# Mutating a helical minibinder against GMP synthase

The starting design was an 84-residue minibinder modelled with its second helix lying across the glutamine amidotransferase domain of Aspergillus fumigatus GMP synthase. Every structure and binding outcome here was computed, and nothing was measured.

Target: TILTLDFGSQYTHLITRRLREIGVYSEMLPCTQKLADLPFKPKGIILSGGPYSVYEDGAPHADPAVFELGVPVLGICYGLQEIAYRLGKDNVVAGTAREYGHADLNAQRLDNQGHVDKLFAGLEEHVKVWMSHGDKLVKLPEGFHTIATTANSEYAGIAHETKPVYGIQFHPEVTHTPDGAKLLRNFAVDICGANPN

Starting binder: MTLEEVEEIKKQFKKNIRYVLEDTSSDIEDKRDFLYMIFEEFEYMLRREIRNTEDPEVKEALKELKEFVESNRRKIERIFKRLQ

Co-folded model of the target and the binder:
């Protein structure tokens, strides 16, 4: 089971539908869900997108136990910013480069043999993604490295050096990110070990 | 924020809405959720820009754009309620 923490219901509905289409069971719960109270053990956690800004009063934040459970975590858009903000309030700034619509993503080659991160396995080096954000990361959170960029977002994809914690600024859950289903399958099946039915 | 930037935001909003509505590969529930996502993001961003903009001419243009976005959202919500 993949746990999706809901920071915006429209986003989580799309994520759940995409996971169902690849045969992966997903439970959608509020972003305020305390992980100690879960009636099941998730194989991985997705932090959904949402319209909020992590630095504003009243912004929703996930239970810190999300990062201590020992399972893979993927933050999408707002969820990426939540991961980064937790590690340093100066990692996310109010948007000086608003991105709404298609962008060209560079899925970075991590060595001189053309290796890509597991999250991007089977994707081309340059892929079309849907961006929807007014805020962005301006610093790489401690312990992370870059796995994807766009012209306006230097940190469009990040991965932790030693833990299976990932973040992406684009939306894989929408049909206007054509390779989004492949990315979600890479996370849910290959990284988390959730078996498709 | 300039008047030119406000106009560019409006063009982007209209382009995004048209793109979703004209997509023949999405089912109706995907379209609904995607449209609601777009509305929520533009409305939140416009509320923030209105708050942070001091130039009264630009602030008024942002308010008009926000009303345009909200009007479109209400029309779409009405349509989807009839389909339920």
């Amino acid at each position: 089971t993949i746990l999706t923490l809901d920071f915006g219901s429209q986003y989580t509905h799309l994520i759940t539908r995409r996971l169902r289409e690849i045969g992966v069971y997903s439970e959608m719960l509020p972003c305020t869900q305390k992980l100690a109270d879960l009636p099941f053990k998730p194989k991985g956690i997705i932090l959904s997108g949402g319209p909020y800004s992590v630095y504003e009063d009243g912004a929703p934040h996930a239970d810190p136990a999300v990062f201590e459970l020992g399972v893979p975590v993927l933050g999408i858009c707002y969820g990426l910013q939540e991961i980064a903000y937790r590690l340093g309030k100066d990692n996310v700034v109010a948007g000086t480069a608003r991105e709404y619509g298609h962008a060209d993503l560079n899925a970075q080659r991590l060595d001189n043999q053309g290796h890509v991160d597991k999250l991007f396995a089977g994707l081309e080096e340059h892929v079309k993604v849907w961006m929807s954000h007014g805020d962005k990361l301006v610093k790489l959170p401690e312990g992370f490295h870059t796995i994807a960029t766009t012209a306006n977002s230097e940190y469009a994809g990040i991965a932790h050096e030693t833990k299976p914690v990932y973040g992406i600024q684009f939306h894989p859950e929408v049909t206007h990110t054509p390779d989004g289903a492949k990315l979600l399958r890479n996370f849910a099946v290959d990284i988390c070990g959730a078996n498709p039915n | 924020m300039t008047l030119e930037e406000v106009e560019e935001i409006k063009k982007q909003f209209k382009k995004n809405i048209r793109y979703v509505l004209e997509d023949t590969s999405s089912d109706i529930e995907d379209k609904r959720d995607f449209l609601y996502m777009i509305f929520e993001e533009f409305e939140y961003m416009l509320r923030r820009e209105i708050r942070n903009t001091e130039d009264p001419e630009v602030k008024e243009a942002l308010k008009e754009l926000k009303e345009f976005v909200e009007s479109n959202r209400r029309k779409i919500e009405r349509i989807f309620k009839r389909l339920q």

Along binder helix 2, Asp30 and Asp33 paired with target Arg17, Met37 rested against target Tyr11, His171 and Val174, and Tyr44 lay on target Pro51 and Tyr52. From helix 1, Asn16 and Tyr19 reached target Trp130.

Each candidate carried mutations in the binder and was compared with the template, the best design so far.

## Tyr36→Phe and Glu41→Tyr

Tyr36 touched target Gln10, while Glu41 hydrogen-bonded to target Tyr11 and Ser132. Introducing both mutations left predicted affinity about unchanged, and the template stayed. Phe36 met target Tyr11, and Tyr41 bonded to the backbone of target Gly50, perhaps making up for the lost contacts.

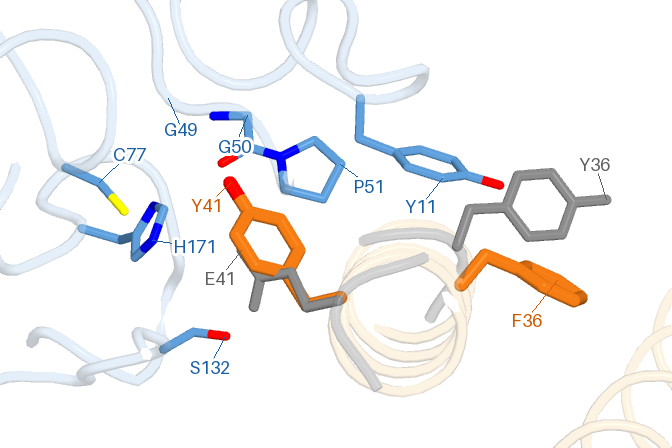
Glu41→Tyr and Tyr36→Phe (old side chains gray, new orange) with target residues including Tyr11, Gly50 and Ser132 (blue). Throughout, dashed lines are the polar contacts of just the one model drawn; the text follows the consensus of the predictions, so the two can differ.

## Glu41→Tyr

This candidate replaced only Glu41, the partner of target Tyr11 and Ser132. The modelled interface became weaker, and the mutation was dropped. Tyr41 bonded to target Tyr11, His171 and the Gly50 backbone, so its contacts do not explain the decline.

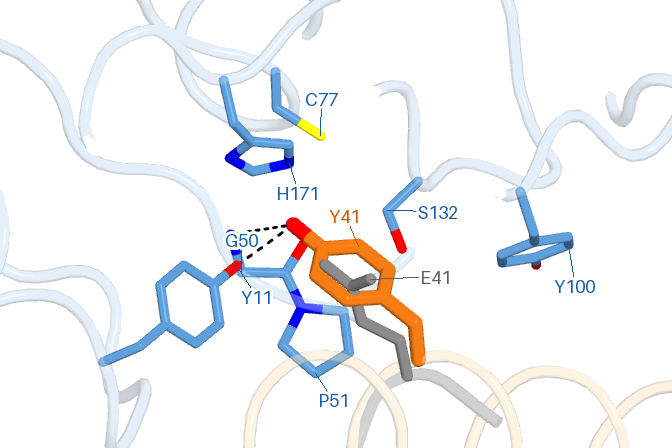
Glu41→Tyr with target Tyr11, Gly50, Cys77 and His171.

## Gln12→Asn

Gln12, in helix 1, only grazed target Tyr100. Of the two designs, the template was by far the better predicted binder. The candidate could not be placed reliably on the target, leaving the cause unclear.

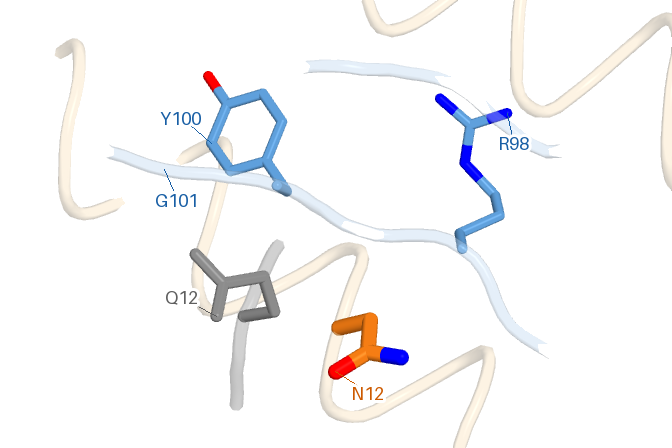
Gln12→Asn with target Arg98, Tyr100 and Gly101.

## Tyr36→Gly and Arg47→Met

In helix 2, Tyr36 leaned on target Gln10, and Arg47 had no lasting target contact. Introducing the pair increased predicted affinity, and this candidate became the template. Gly36 just brushed target Tyr11, while binder Glu40 gained hydrogen bonds to target Ser9 and the Gln10 backbone. Removing the ring may have let the helix settle against this loop, though neither mutation was tested alone.

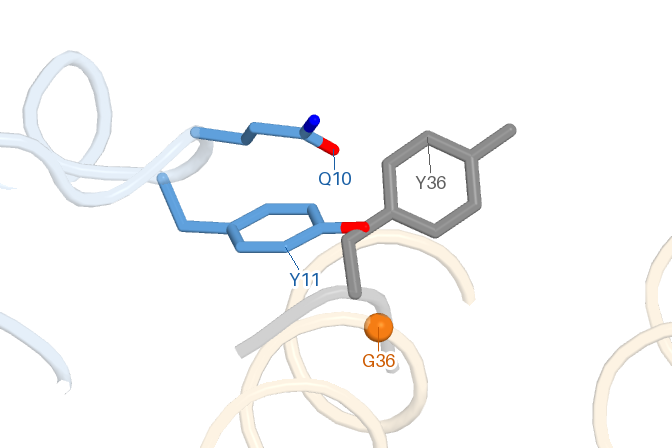
Tyr36→Gly with target Gln10 and Tyr11.

## Phe34→Thr and Phe42→Val

Phe34 sat against target Trp130, Val174 and His176, and Phe42 against target Tyr100. The modelled interface became neither stronger nor weaker, so the template stood. Thr34 lost target Val174 but hydrogen-bonded to His176, while Val42 fell out of contact. New polar contacts may have offset the reduced packing.

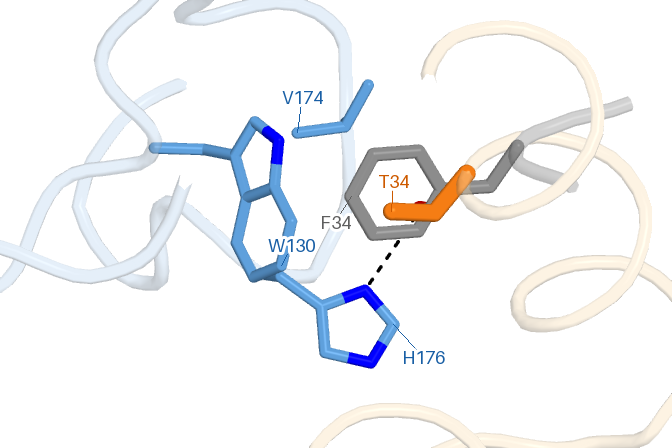
Phe34→Thr with target Trp130, Val174 and His176.

## Arg51→Asn

Arg51, late in helix 2, formed a salt bridge with target Glu56. The template was predicted to bind better than this candidate. Short, neutral Asn51 made no steady contact, and the lost charge pair probably mattered, even though binder Arg48 took up a bridge to the same glutamate.

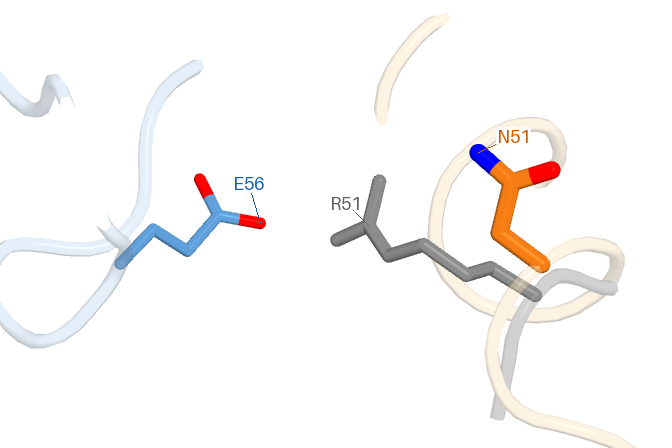
Arg51→Asn with target Glu56.

## Phe34→His

Phe34 offered a purely nonpolar ring to target Trp130, Val174 and His176. Introducing histidine slightly increased predicted affinity, and it was carried forward. His34 kept all three contacts and added hydrogen bonds to target Trp130 and His176. A ring with polar nitrogens seems suited to neighbours that can both pack and hydrogen-bond.

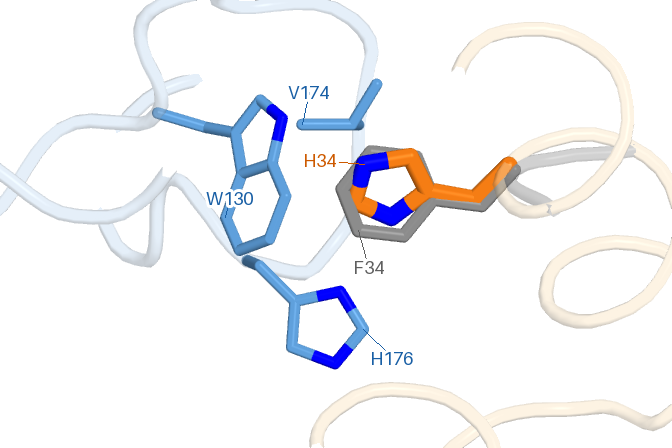
Phe34→His with target Trp130, Val174 and His176.

## Glu41→Tyr and Asn52→Lys

By now Glu41 only skimmed target Gly50, Pro51, Tyr100 and Ser132, and Asn52 had no stable partner. The modelled interface became slightly stronger, and both mutations entered the template. Tyr41 bonded to the target's Gly50 backbone and pressed against its Pro51, Ser132 and His171, while Lys52 grazed target Ala94. Tyrosine may have cost less once glutamate's hydrogen bonds and the neighbouring Tyr36 were gone, but Lys52 could also have contributed.

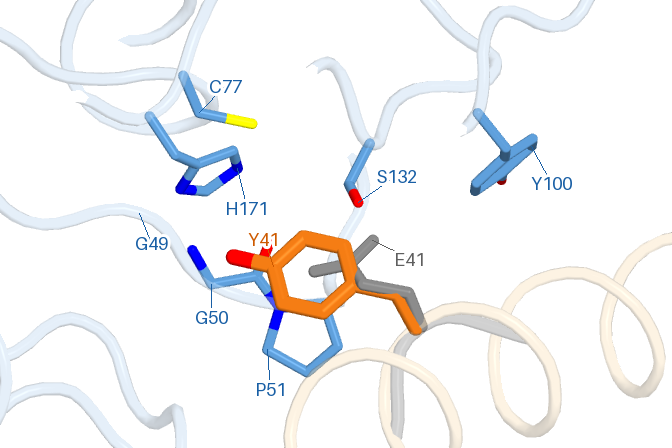
Glu41→Tyr with target Gly50, Pro51, Ser132 and His171.

## Gln12→Asn

In this template, Gln12 lightly touched target Arg98 and Tyr100. The better predicted binder of the two was the template. Asn12 bonded to the backbone of target Tyr100, but binder Ile9 lost target Arg98, and binder Tyr19 lost its bond to target His102. The shorter amide may have shifted helix 1.

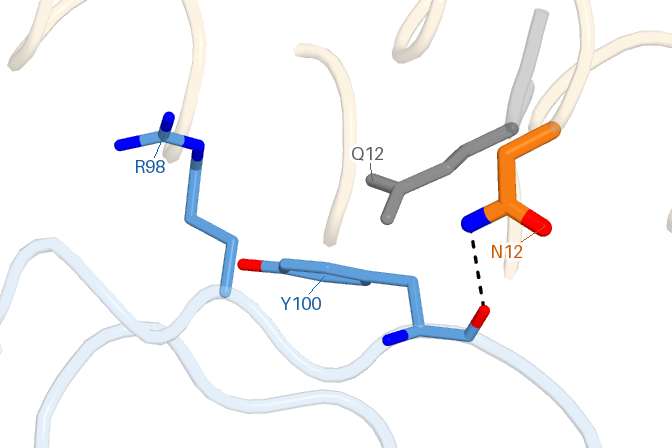
Gln12→Asn with target Arg98 and Tyr100.

## Asp30→Gln and Tyr41→Thr

Asp30 formed salt bridges with target Arg17 and Arg18, while Tyr41 lay among target Gly50, Pro51, Ser132 and His171. These mutations decreased predicted affinity and were discarded. Gln30 lost both bridges, and Thr41 bonded to target Ser132 but no longer reached Gly50 or His171. Either the missing charge or the missing ring could be responsible.

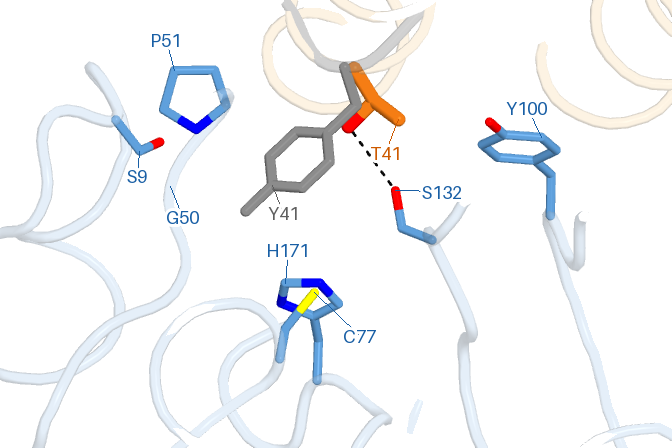
Tyr41→Thr with target Gly50, Tyr100, Ser132 and His171.

## Gln12→Asn and Glu22→Asn

Gln12 skimmed target Arg98 and Tyr100, and Glu22, also in helix 1, had no steady contact. The computed interface became weaker, leaving the template in place. Asn12 again bonded to the target's Tyr100 backbone, while binder Asn16 and Tyr19 lost packing against target Trp130, a possible cause.

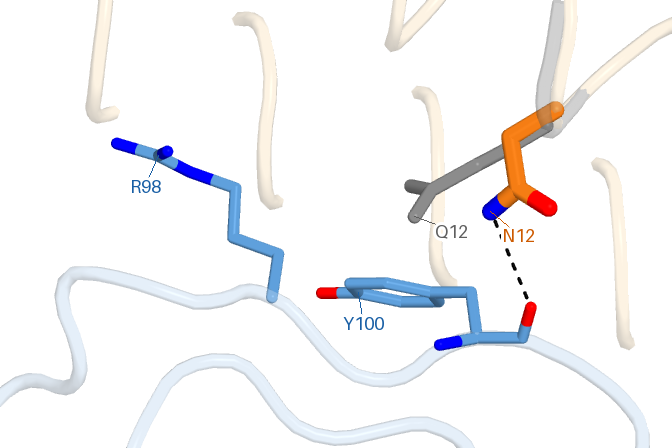
Gln12→Asn with target Arg98 and Tyr100.

## Gln12→Asn and Arg18→Ser

Gln12 lay at the edge of target Arg98 and Tyr100, and the binder's Arg18 had no regular target partner. Neither design was clearly the better predicted binder, so the template remained. Asn12 made the same backbone bond, but this time the packing on target Trp130 survived, which may explain the tolerance.

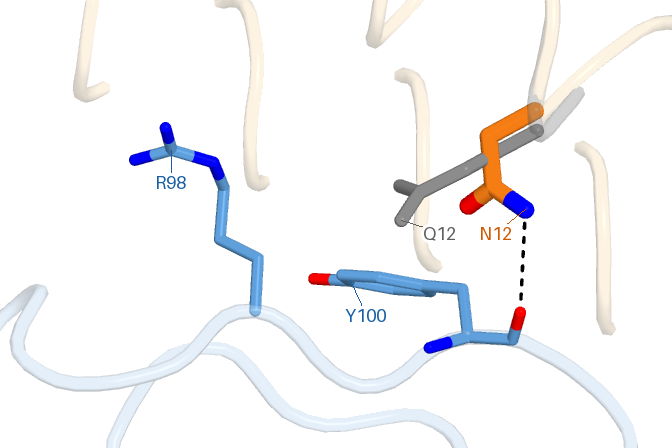
Gln12→Asn with target Arg98 and Tyr100.

## Glu29→Gln and Tyr44→Ile

Glu29 brushed target Arg17, and Tyr44 covered target Pro51 and Tyr52. Introducing the pair greatly decreased predicted affinity, and neither was kept. Gln29 rested on target Arg17, while Ile44 retained only target Pro51. A branched side chain may fit this loop less well than a flat ring, although helix 1 contacts also changed.

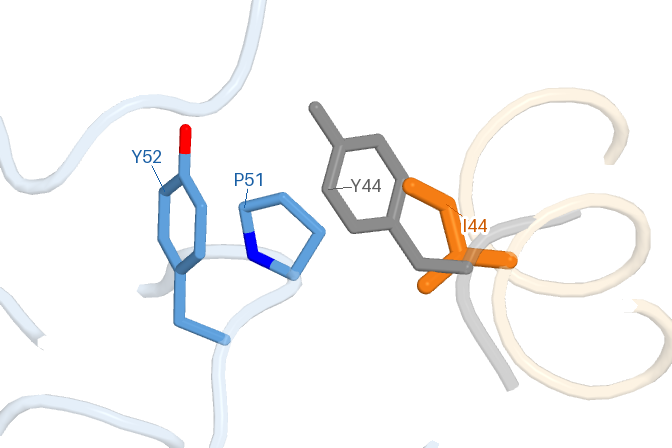
Tyr44→Ile with target Pro51 and Tyr52.

## Tyr44→Val and Lys52→Phe

Tyr44 lay on target Pro51 and Tyr52, and Lys52 scarcely reached target Ala94. The modelled interface became weaker, and the template was retained. Val44 kept both partners, Phe52 grazed target Glu56, and binder Arg48 switched its hydrogen bonds. Valine's smaller surface may have contributed.

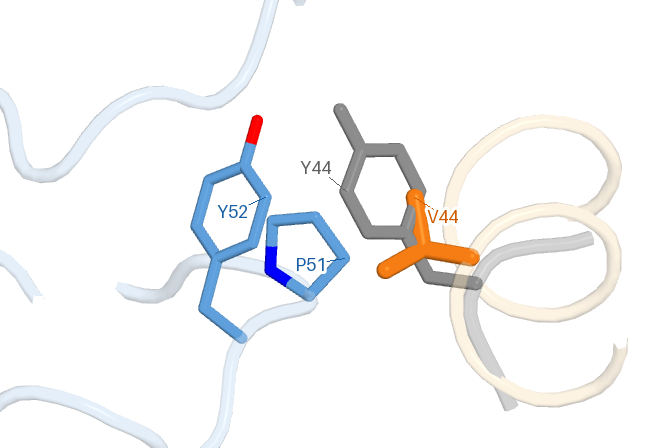
Tyr44→Val with target Pro51 and Tyr52.

## Asp23→Ser and Met45→Ile

Asp23, in a binder loop, hydrogen-bonded to target His176, while Met45 lay against target Arg98 and Tyr100. The predictions preferred the template to this candidate. Both replacements made only glancing contact with those partners, suggesting insufficient reach at one or both positions.

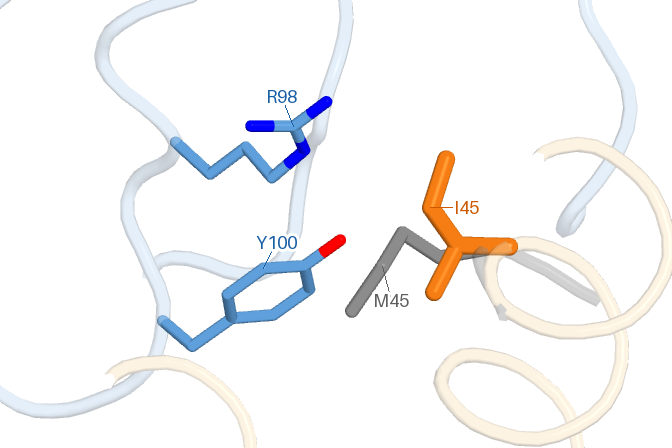
Met45→Ile with target Arg98 and Tyr100.

## Met45→Gly and Leu65→Val

Met45 contacted target Arg98 and Tyr100, whereas Leu65, in helix 3, had no steady target contact. The mutations left predicted affinity about the same and were not adopted. Gly45 lost both partners, but binder Gln12 and Asn16 gained contacts with them, possibly compensating.

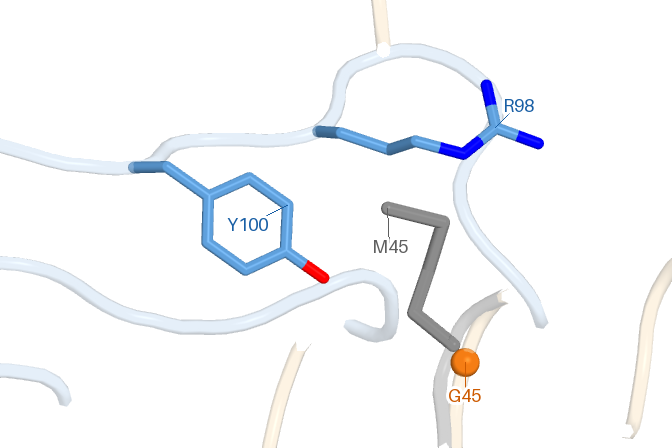
Met45→Gly with target Arg98 and Tyr100.

## Tyr19→Asn and Arg48→Lys

Tyr19 spanned target His102, Trp130 and His176, and Arg48 bonded to target Ser53 and the Pro51 backbone. The computed interface became weaker, so the template stayed. Asn19 kept only faint contacts, while Lys48 bridged to target Glu56 but lost the backbone bond. Either loss might account for the decline.

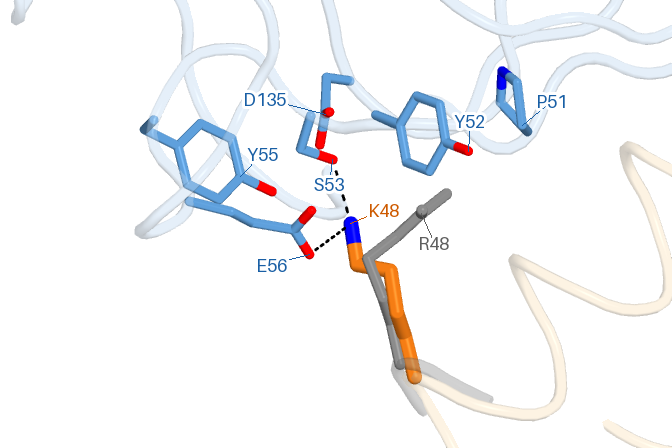
Arg48→Lys with target Pro51, Ser53 and Glu56.

## Glu54→Asp

Glu54 sat in a binder loop without a lasting target contact. Neither design was predicted to bind better, and the template was kept. Asp54 likewise had no partner, as might be expected of a conservative change outside the interface.

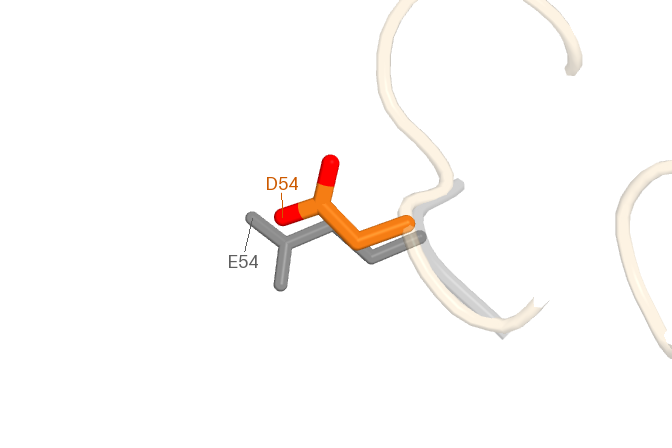
Glu54→Asp, with no target residue near enough to draw.

## The resulting design

The best design carried Phe34→His, Tyr36→Gly, Glu41→Tyr, Arg47→Met and Asn52→Lys. It was predicted to bind far better than the start, with moderate confidence in the modelled interface.

Final binder: MTLEEVEEIKKQFKKNIRYVLEDTSSDIEDKRDHLGMIFEYFEYMLMREIRKTEDPEVKEALKELKEFVESNRRKIERIFKRLQ

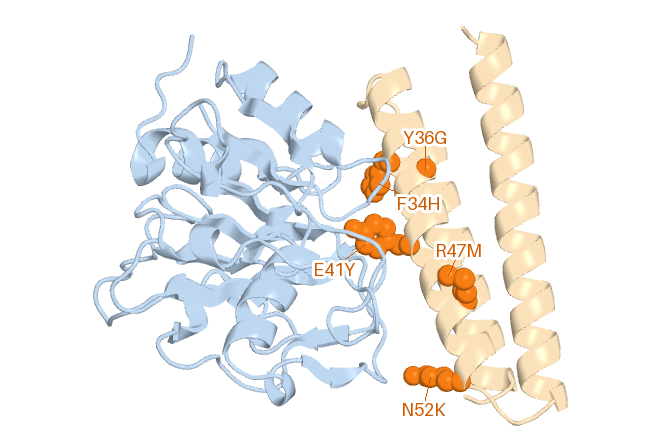
The final complex, with the target pale blue, the binder pale orange and side chains differing from the start as orange spheres.

## What this target wants from a binder

The predictions favored an interface carried by helix 2. Acidic Asp30 and Asp33 faced target Arg17, nonpolar Met37 met target Tyr11 and Val174, and a polar ring at 34 suited target Trp130 and His176. Glycine at 36 accompanied new hydrogen bonds from binder Glu40, and tyrosine at 41 was favored only in that setting, though both arrived with companion mutations.

The predictions also favored keeping aromatic Tyr19 and Tyr44, loop Asp23, and Arg48 and Arg51 near target Glu56. They argued against shortening Gln12, which usually hurt, and against replacing Arg51 with asparagine. Less certainly, because the evidence came from paired mutations, they disfavored neutralizing Asp30 or putting branched side chains at 41 and 44.